# A helical minibinder against an actinomycete N-acetyltransferase

The target is an N-acetyltransferase from Actinomycetes. Its sequence is: MVEVRRAVVDDAAELVRLRGLMLRAMGIGEPGVDDWQPVALRSLRDRLAEPDGSLAAFVVDQPAGPGDRPVDPADAPAGPPRLAACVVGVVERRLGTPDNPSGEIGYVFNVSTDPGYRRRGYSRALMAALLGWYRERGIVVVDLVATADGEPLYRSMGFEASALPLMHLTLAADPAGVRS

The site spans neighboring helices near the target's N-terminus, the loop that joins them, and a proline-rich loop farther along the chain. A 65-residue minibinder lays two helices across this surface.

The starting design is: SRAERYKRWLRRMVRAYERDLREAQEKARRGEDDLDTQMAIYDYKFFVEVYKEMLKEAEEEERRQ

Predicted starting complex, target first:
Amino acid sequence: MVEVRRAVVDDAAELVRLRGLMLRAMGIGEPGVDDWQPVALRSLRDRLAEPDGSLAAFVVDQPAGPGDRPVDPADAPAGPPRLAACVVGVVERRLGTPDNPSGEIGYVFNVSTDPGYRRRGYSRALMAALLGWYRERGIVVVDLVATADGEPLYRSMGFEASALPLMHLTLAADPAGVRS
Amino acid sequence: SRAERYKRWLRRMVRAYERDLREAQEKARRGEDDLDTQMAIYDYKFFVEVYKEMLKEAEEEERRQ
Repeated sequence: MVEVRRAVVDDAAELVRLRGLMLRAMGIGEPGVDDWQPVALRSLRDRLAEPDGSLAAFVVDQPAGPGDRPVDPADAPAGPPRLAACVVGVVERRLGTPDNPSGEIGYVFNVSTDPGYRRRGYSRALMAALLGWYRERGIVVVDLVATADGEPLYRSMGFEASALPLMHLTLAADPAGVRS
Repeated sequence: SRAERYKRWLRRMVRAYERDLREAQEKARRGEDDLDTQMAIYDYKFFVEVYKEMLKEAEEEERRQ
């Protein structure tokens, strides 16, 4: 059985690490050009700390090594271990429709597994937990953008490809405010 | 105490990221200095700094008490 837990604020740096692993595997980013990690870390800490917030993350811990286990449980470190895998989801609020009057839509991202912990059923277990969280909130529509590697898992869980393509536009930065 | 357990956790995280950083830097020194390795070095340096700053703050707070 895969032990899945909900992420806490102190997991934020590890969630950013796993996101970096995922982005690098997709060929996204350049070293030293875009300093996204500090902004992402602050944002994620804030979002994880919101009571009843619109972001949740679920994680699988890396197992403790022999030298990491305390002899006395009362001496255990006061924070979480390194992560083996994660998933992050948000609730977006859009205009309602007859089939979804609240307009609330779940969006899943950051499905990421540390390379040393692949092929252990973690992604499926994490997705199940996140979908459970959406159900508890009454969310009935959940979207994601699938990589080719992830698509079979998502289809097995009931996701279907959209008939309409996702379209993407990057707007130019304001010349007076240099960013990048 | 709770404060001592917190600092112990921070030290564990610093050591973990320092180990990751050393391993990535050794790859670069052996000539395996590709884009992925350089991005990893950048990330691990960032996380080392994050936890060292938190640890420094926790140690200074204790001295004020």

All structures and effects on binding described here come from computation, not experiment. Each mutant is made from the incumbent, meaning the best binder so far, and compared with it.

## Helix 1 and the proline-rich loop

A16→W enlarges a binder alanine that rests against target R82. Predicted affinity is far lower. The tryptophan still touches R82 and reaches target D68, forming a hydrogen bond, while helix 2 loses contacts with target R24 and Q37. The ring may be too bulky for this position, whatever contacts it adds.

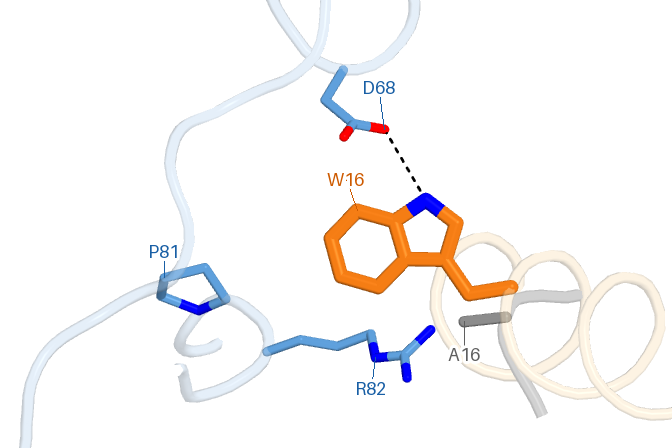
A16→W beside target D68, P81 and R82, with the old side chain gray, the new one orange and target residues blue. In every panel, a dashed line is a polar contact in that particular model; the text goes by what most predictions agree on, which may be fewer bonds.

A3→S changes a residue with no lasting target contact. The modelled interface is about as good as before. Serine makes no steady contact either. The same helix 2 contacts disappear as with A16→W, so their loss is unlikely to explain that mutant's result.

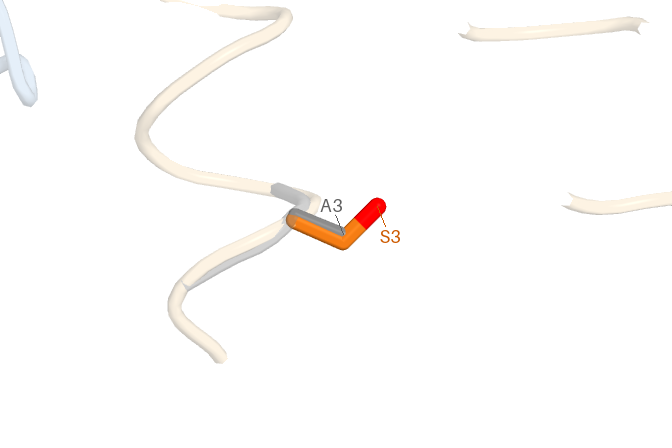
A3→S, with no target residue near enough to draw.

Y6→R replaces a tyrosine that only grazes target A78. This mutant is expected to be a stronger binder and becomes the incumbent. The arginine forms a salt bridge with target D10, and binder Y17 gains a hydrogen bond to target R17, although some packing is lost elsewhere. Turning a marginal contact into a charge pair probably accounts for the gain.

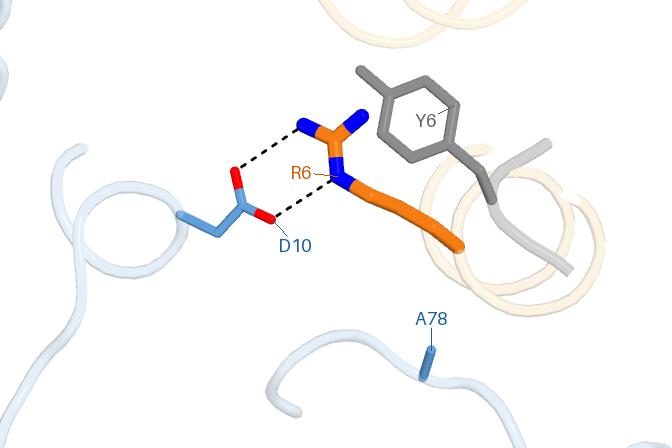
Y6→R with target D10 and A78.

## Helix 2 across the target's helices and connecting loop

M39→F and K56→E come together. The methionine lies against target R24 and P31, while the lysine has no steady partner on the target. Predicted affinity is higher, and both mutations are carried forward. The phenylalanine keeps the methionine's contacts and adds target G29 and E30, whereas the glutamate stays out of the interface. A broad, rigid ring plausibly covers the loop better, but neither mutation is tested alone, so the credit cannot be assigned.

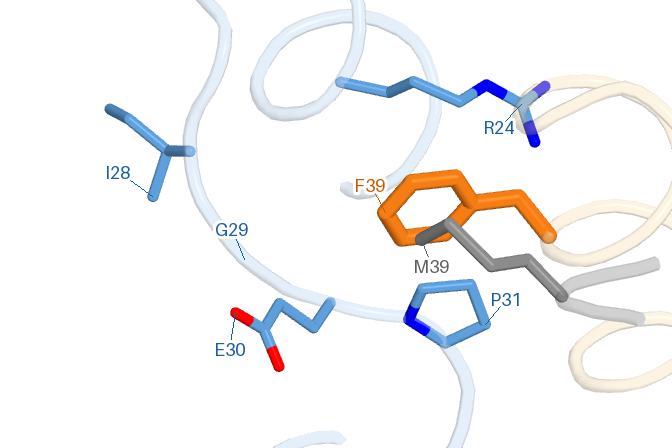
M39→F among target R24, G29, E30 and P31.

Y42→F removes the hydroxyl from a tyrosine that sits on target G32 and hydrogen-bonds to target D35. The calculation has no real preference, and the incumbent stays. The ring still meets G32, which suggests that the lost hydrogen bond contributes little.

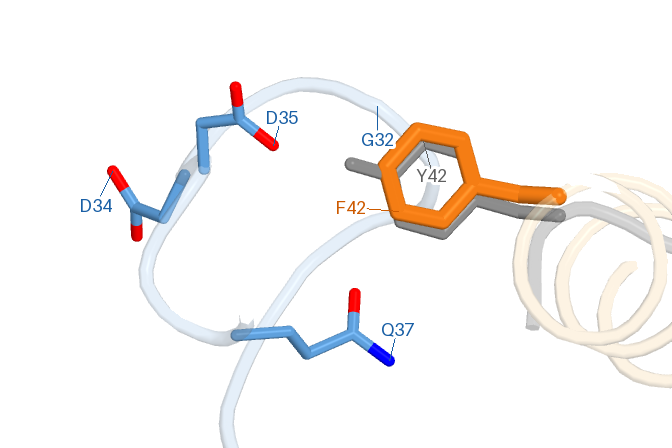
Y42→F near target G32, D35 and Q37.

L35→V shortens a side chain that touches target P31. Predicted affinity hardly moves, and leucine is retained. Valine reaches the same proline, so the smaller hydrophobic group seems sufficient.

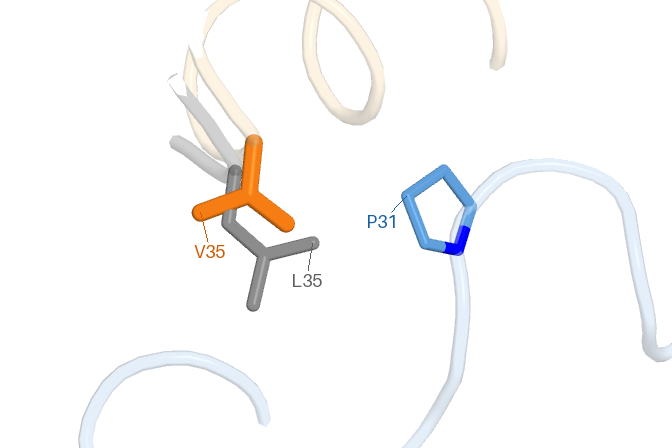
L35→V next to target P31.

Y51→R exchanges a ring resting on target A13 for a positively charged side chain. The modelled interface deteriorates sharply. The arginine only brushes target D10, A13 and E14, forming no salt bridge with either acid, and binder Y17 loses its hydrogen bond to target R17. The likely cost is giving up nonpolar packing for a charge that finds no partner.

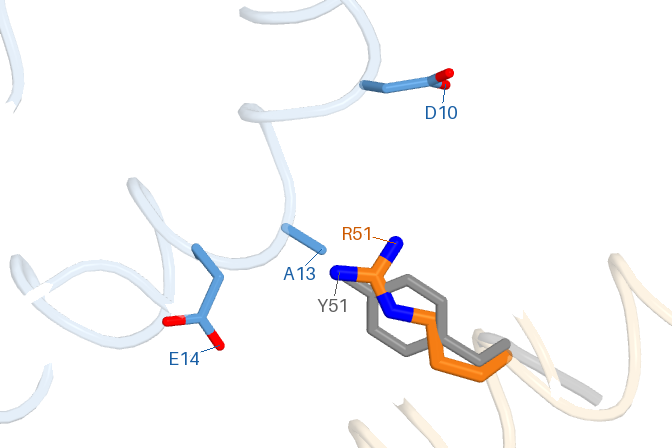
Y51→R facing target D10, A13 and E14.

L35→K is paired with D36→E. In the incumbent, the leucine contacts target P31 and the aspartate forms a salt bridge with target R24. The predicted effect is neutral, and neither is kept. The lysine stays against P31 and pairs with target E30, while the glutamate lets go of R24. Either the gained and lost salt bridges cancel, or neither matters much.

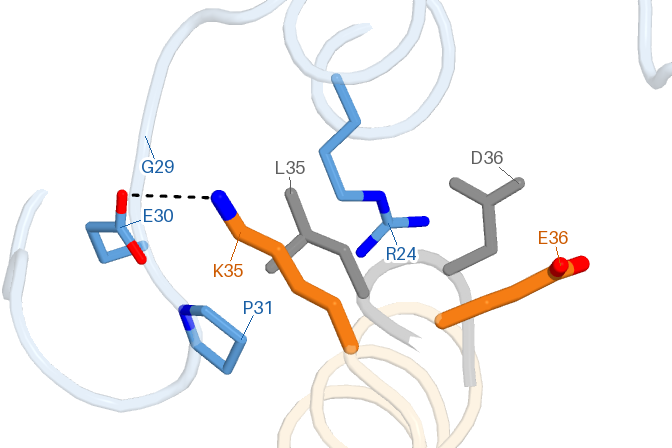
L35→K and D36→E with target R24, E30 and P31.

Y42→Q puts a flexible amide in place of the tyrosine that meets target G32 and D35. The mutant is expected to bind about as well as the incumbent, which is unchanged. Glutamine trades the old contacts for a hydrogen bond to the backbone of G32, so this position apparently does not require a ring.

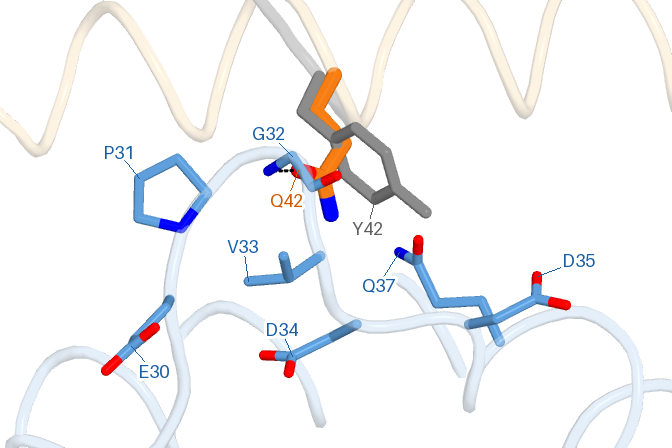
Y42→Q along the target loop around G32 and D35.

## Charge pairs and aromatic contacts on both helices

D20→Q neutralizes the helix 1 aspartate that forms a salt bridge with target R82. The mutation is disfavored by the calculation. Glutamine still hydrogen-bonds to R82, but a neutral amide probably cannot replace the attraction between opposite charges.

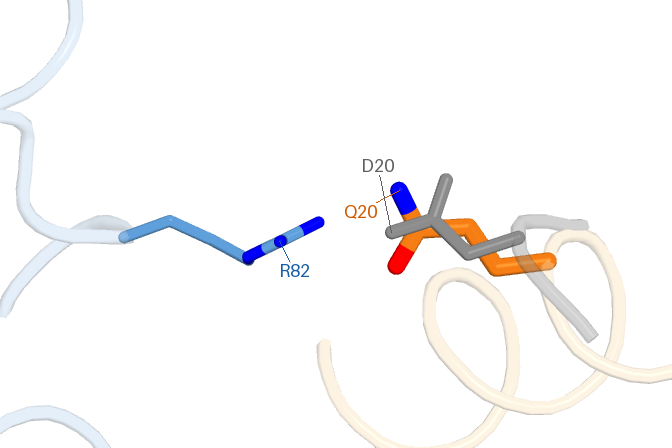
D20→Q beside target R82.

Y51→V places a small hydrophobic residue where the tyrosine touches target A13. Predicted affinity is lower. Valine makes no lasting target contact, and binder Y17 disengages from target R17, although helix 2 gains some packing elsewhere. Together with Y51→R, this suggests that the position needs both reach and a broad nonpolar surface.

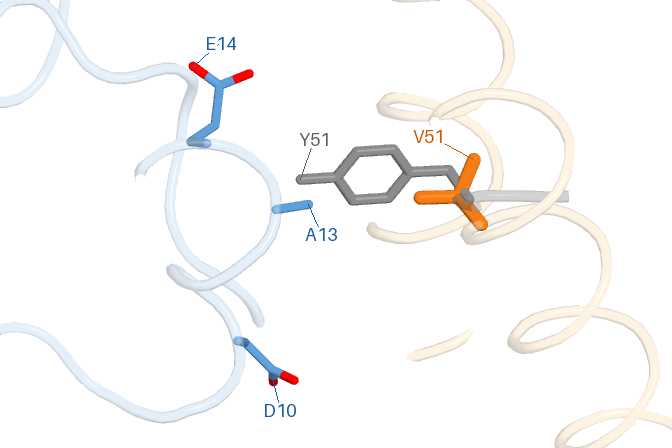
Y51→V with target D10, A13 and E14.

W9→Y alters a tryptophan that lies against target D10 and the loop from P77 to P80, hydrogen-bonding to the P80 backbone. The result is expected to be a weaker binder. Tyrosine touches only target P81, and binder R5 and R8 also lose contacts with the loop. The larger indole, with its NH donor, seems to hold this stretch in a way that a phenol cannot.

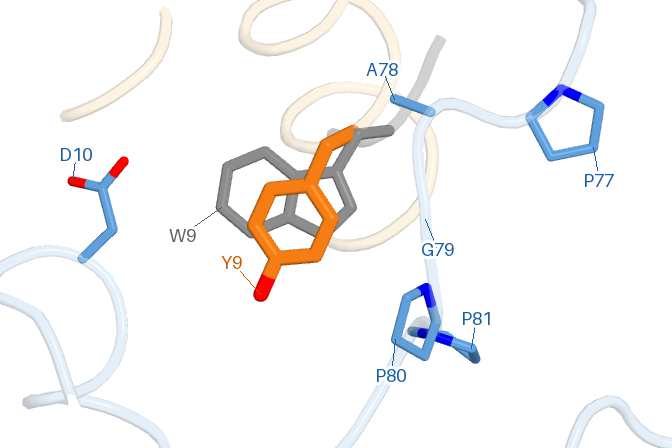
W9→Y beside target D10 and the loop from P77 to P81.

D36→E, now alone, lengthens the acid paired with target R24. Predicted affinity is essentially unchanged, and aspartate stays. The glutamate again has no steady target contact. This implies that the R24 salt bridge is dispensable, and that the bridge from binder K35 to target E30 in the double mutant also adds little.

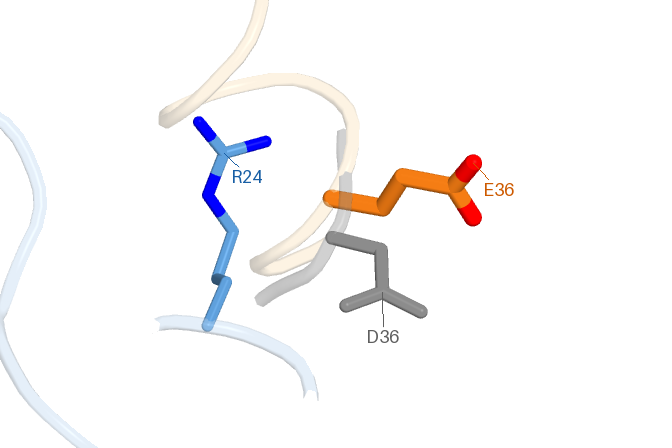
D36→E near target R24.

## Polar side chains beside the target's loops

A16→S adds a hydroxyl to an alanine that, in the incumbent, only skims target R82. The modelled interface improves, and this mutant becomes the incumbent. Serine hydrogen-bonds to R82 through both its side chain and its backbone. The gain comes despite some lost contacts with the proline-rich loop and a close approach of binder R19 to the like-charged R82. Serine probably suits the position because it offers a polar partner without tryptophan's bulk.

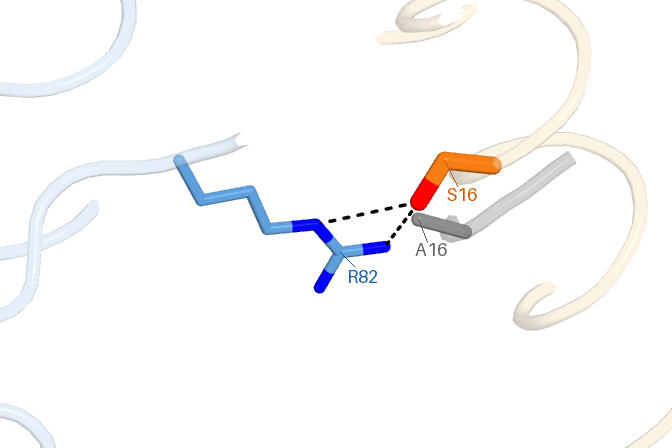
A16→S with target R82.

Q38→R introduces a charge where glutamine leans on target P31. The calculation neither favors nor disfavors it, so it is not adopted. Arginine makes the same contact and gains no salt bridge, which may be why the charge makes little difference.

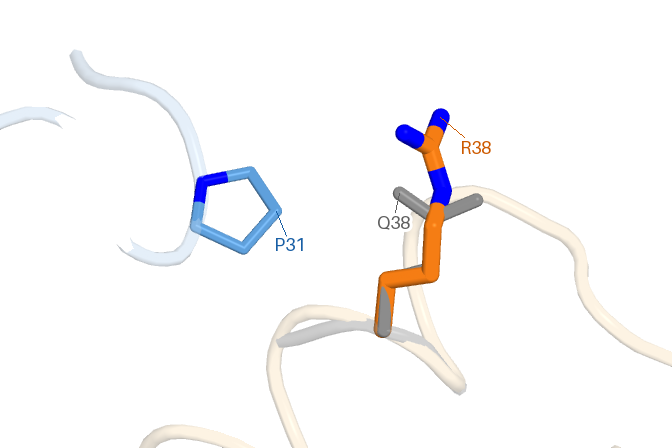
Q38→R next to target P31.

R12→Y replaces an arginine in marginal contact with target P81. The predicted effect is negligible, and the incumbent stands. The tyrosine settles against target P77, but the contacts do not explain why this brings no benefit.

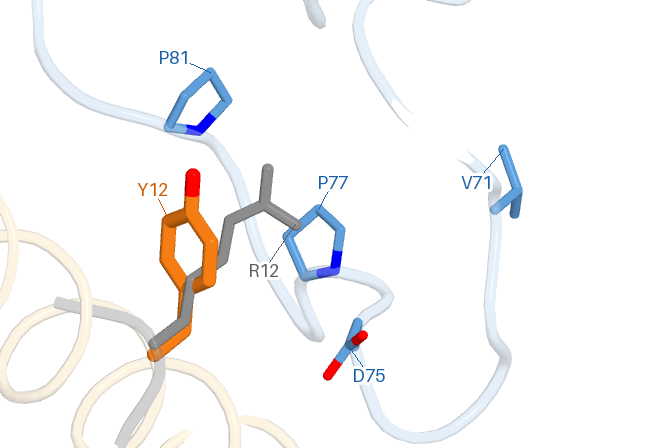
R12→Y among target V71, D75, P77 and P81.

## The whole interface

The best design carries Y6→R, A16→S, M39→F and K56→E. It is expected to be a far stronger binder than the starting design, and its interface is predicted with confidence.

Its sequence is: SRAERRKRWLRRMVRSYERDLREAQEKARRGEDDLDTQFAIYDYKFFVEVYKEMLEEAEEEERRQ

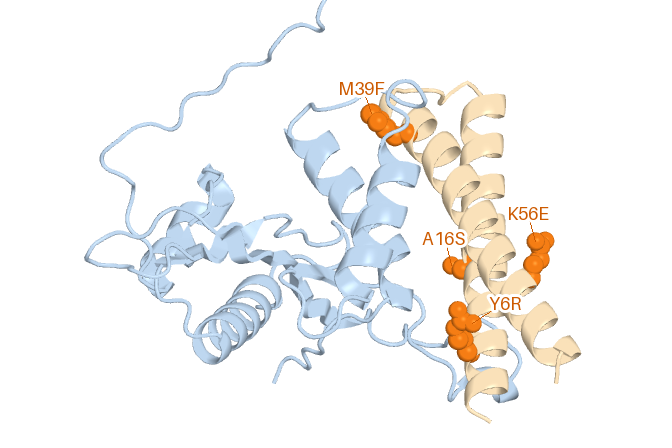
The final complex, with the target pale blue, the binder pale orange and side chains that differ from the start as orange spheres.

On binder helix 1, the predictions favor an arginine at position 6 to pair with target D10, and a tryptophan at 9 to cover the proline-rich loop. Around target R82, they favor a small hydrogen-bonding residue at binder position 16 and an acid at 20. Binder Y17 links target E14, R17 and R82, though it is never varied.

On helix 2, they favor tyrosine at position 51, against target A13. Phenylalanine at 39 spreads over target R24 and the connecting loop, but is supported only in combination with K56→E. Binder F46, F47 and V50 add hydrophobic packing on the target's helices, and their importance is untested. Binder positions 3, 12, 35, 36, 38 and 42 tolerate the substitutions tried.

The predictions argue against a bulky ring at binder position 16, a neutral amide at 20, a smaller ring at 9, and a short or positively charged side chain at 51. They also value salt bridges unevenly: those to target D10 and R82 appear to matter, while those to target R24 and E30 come and go with little computed effect.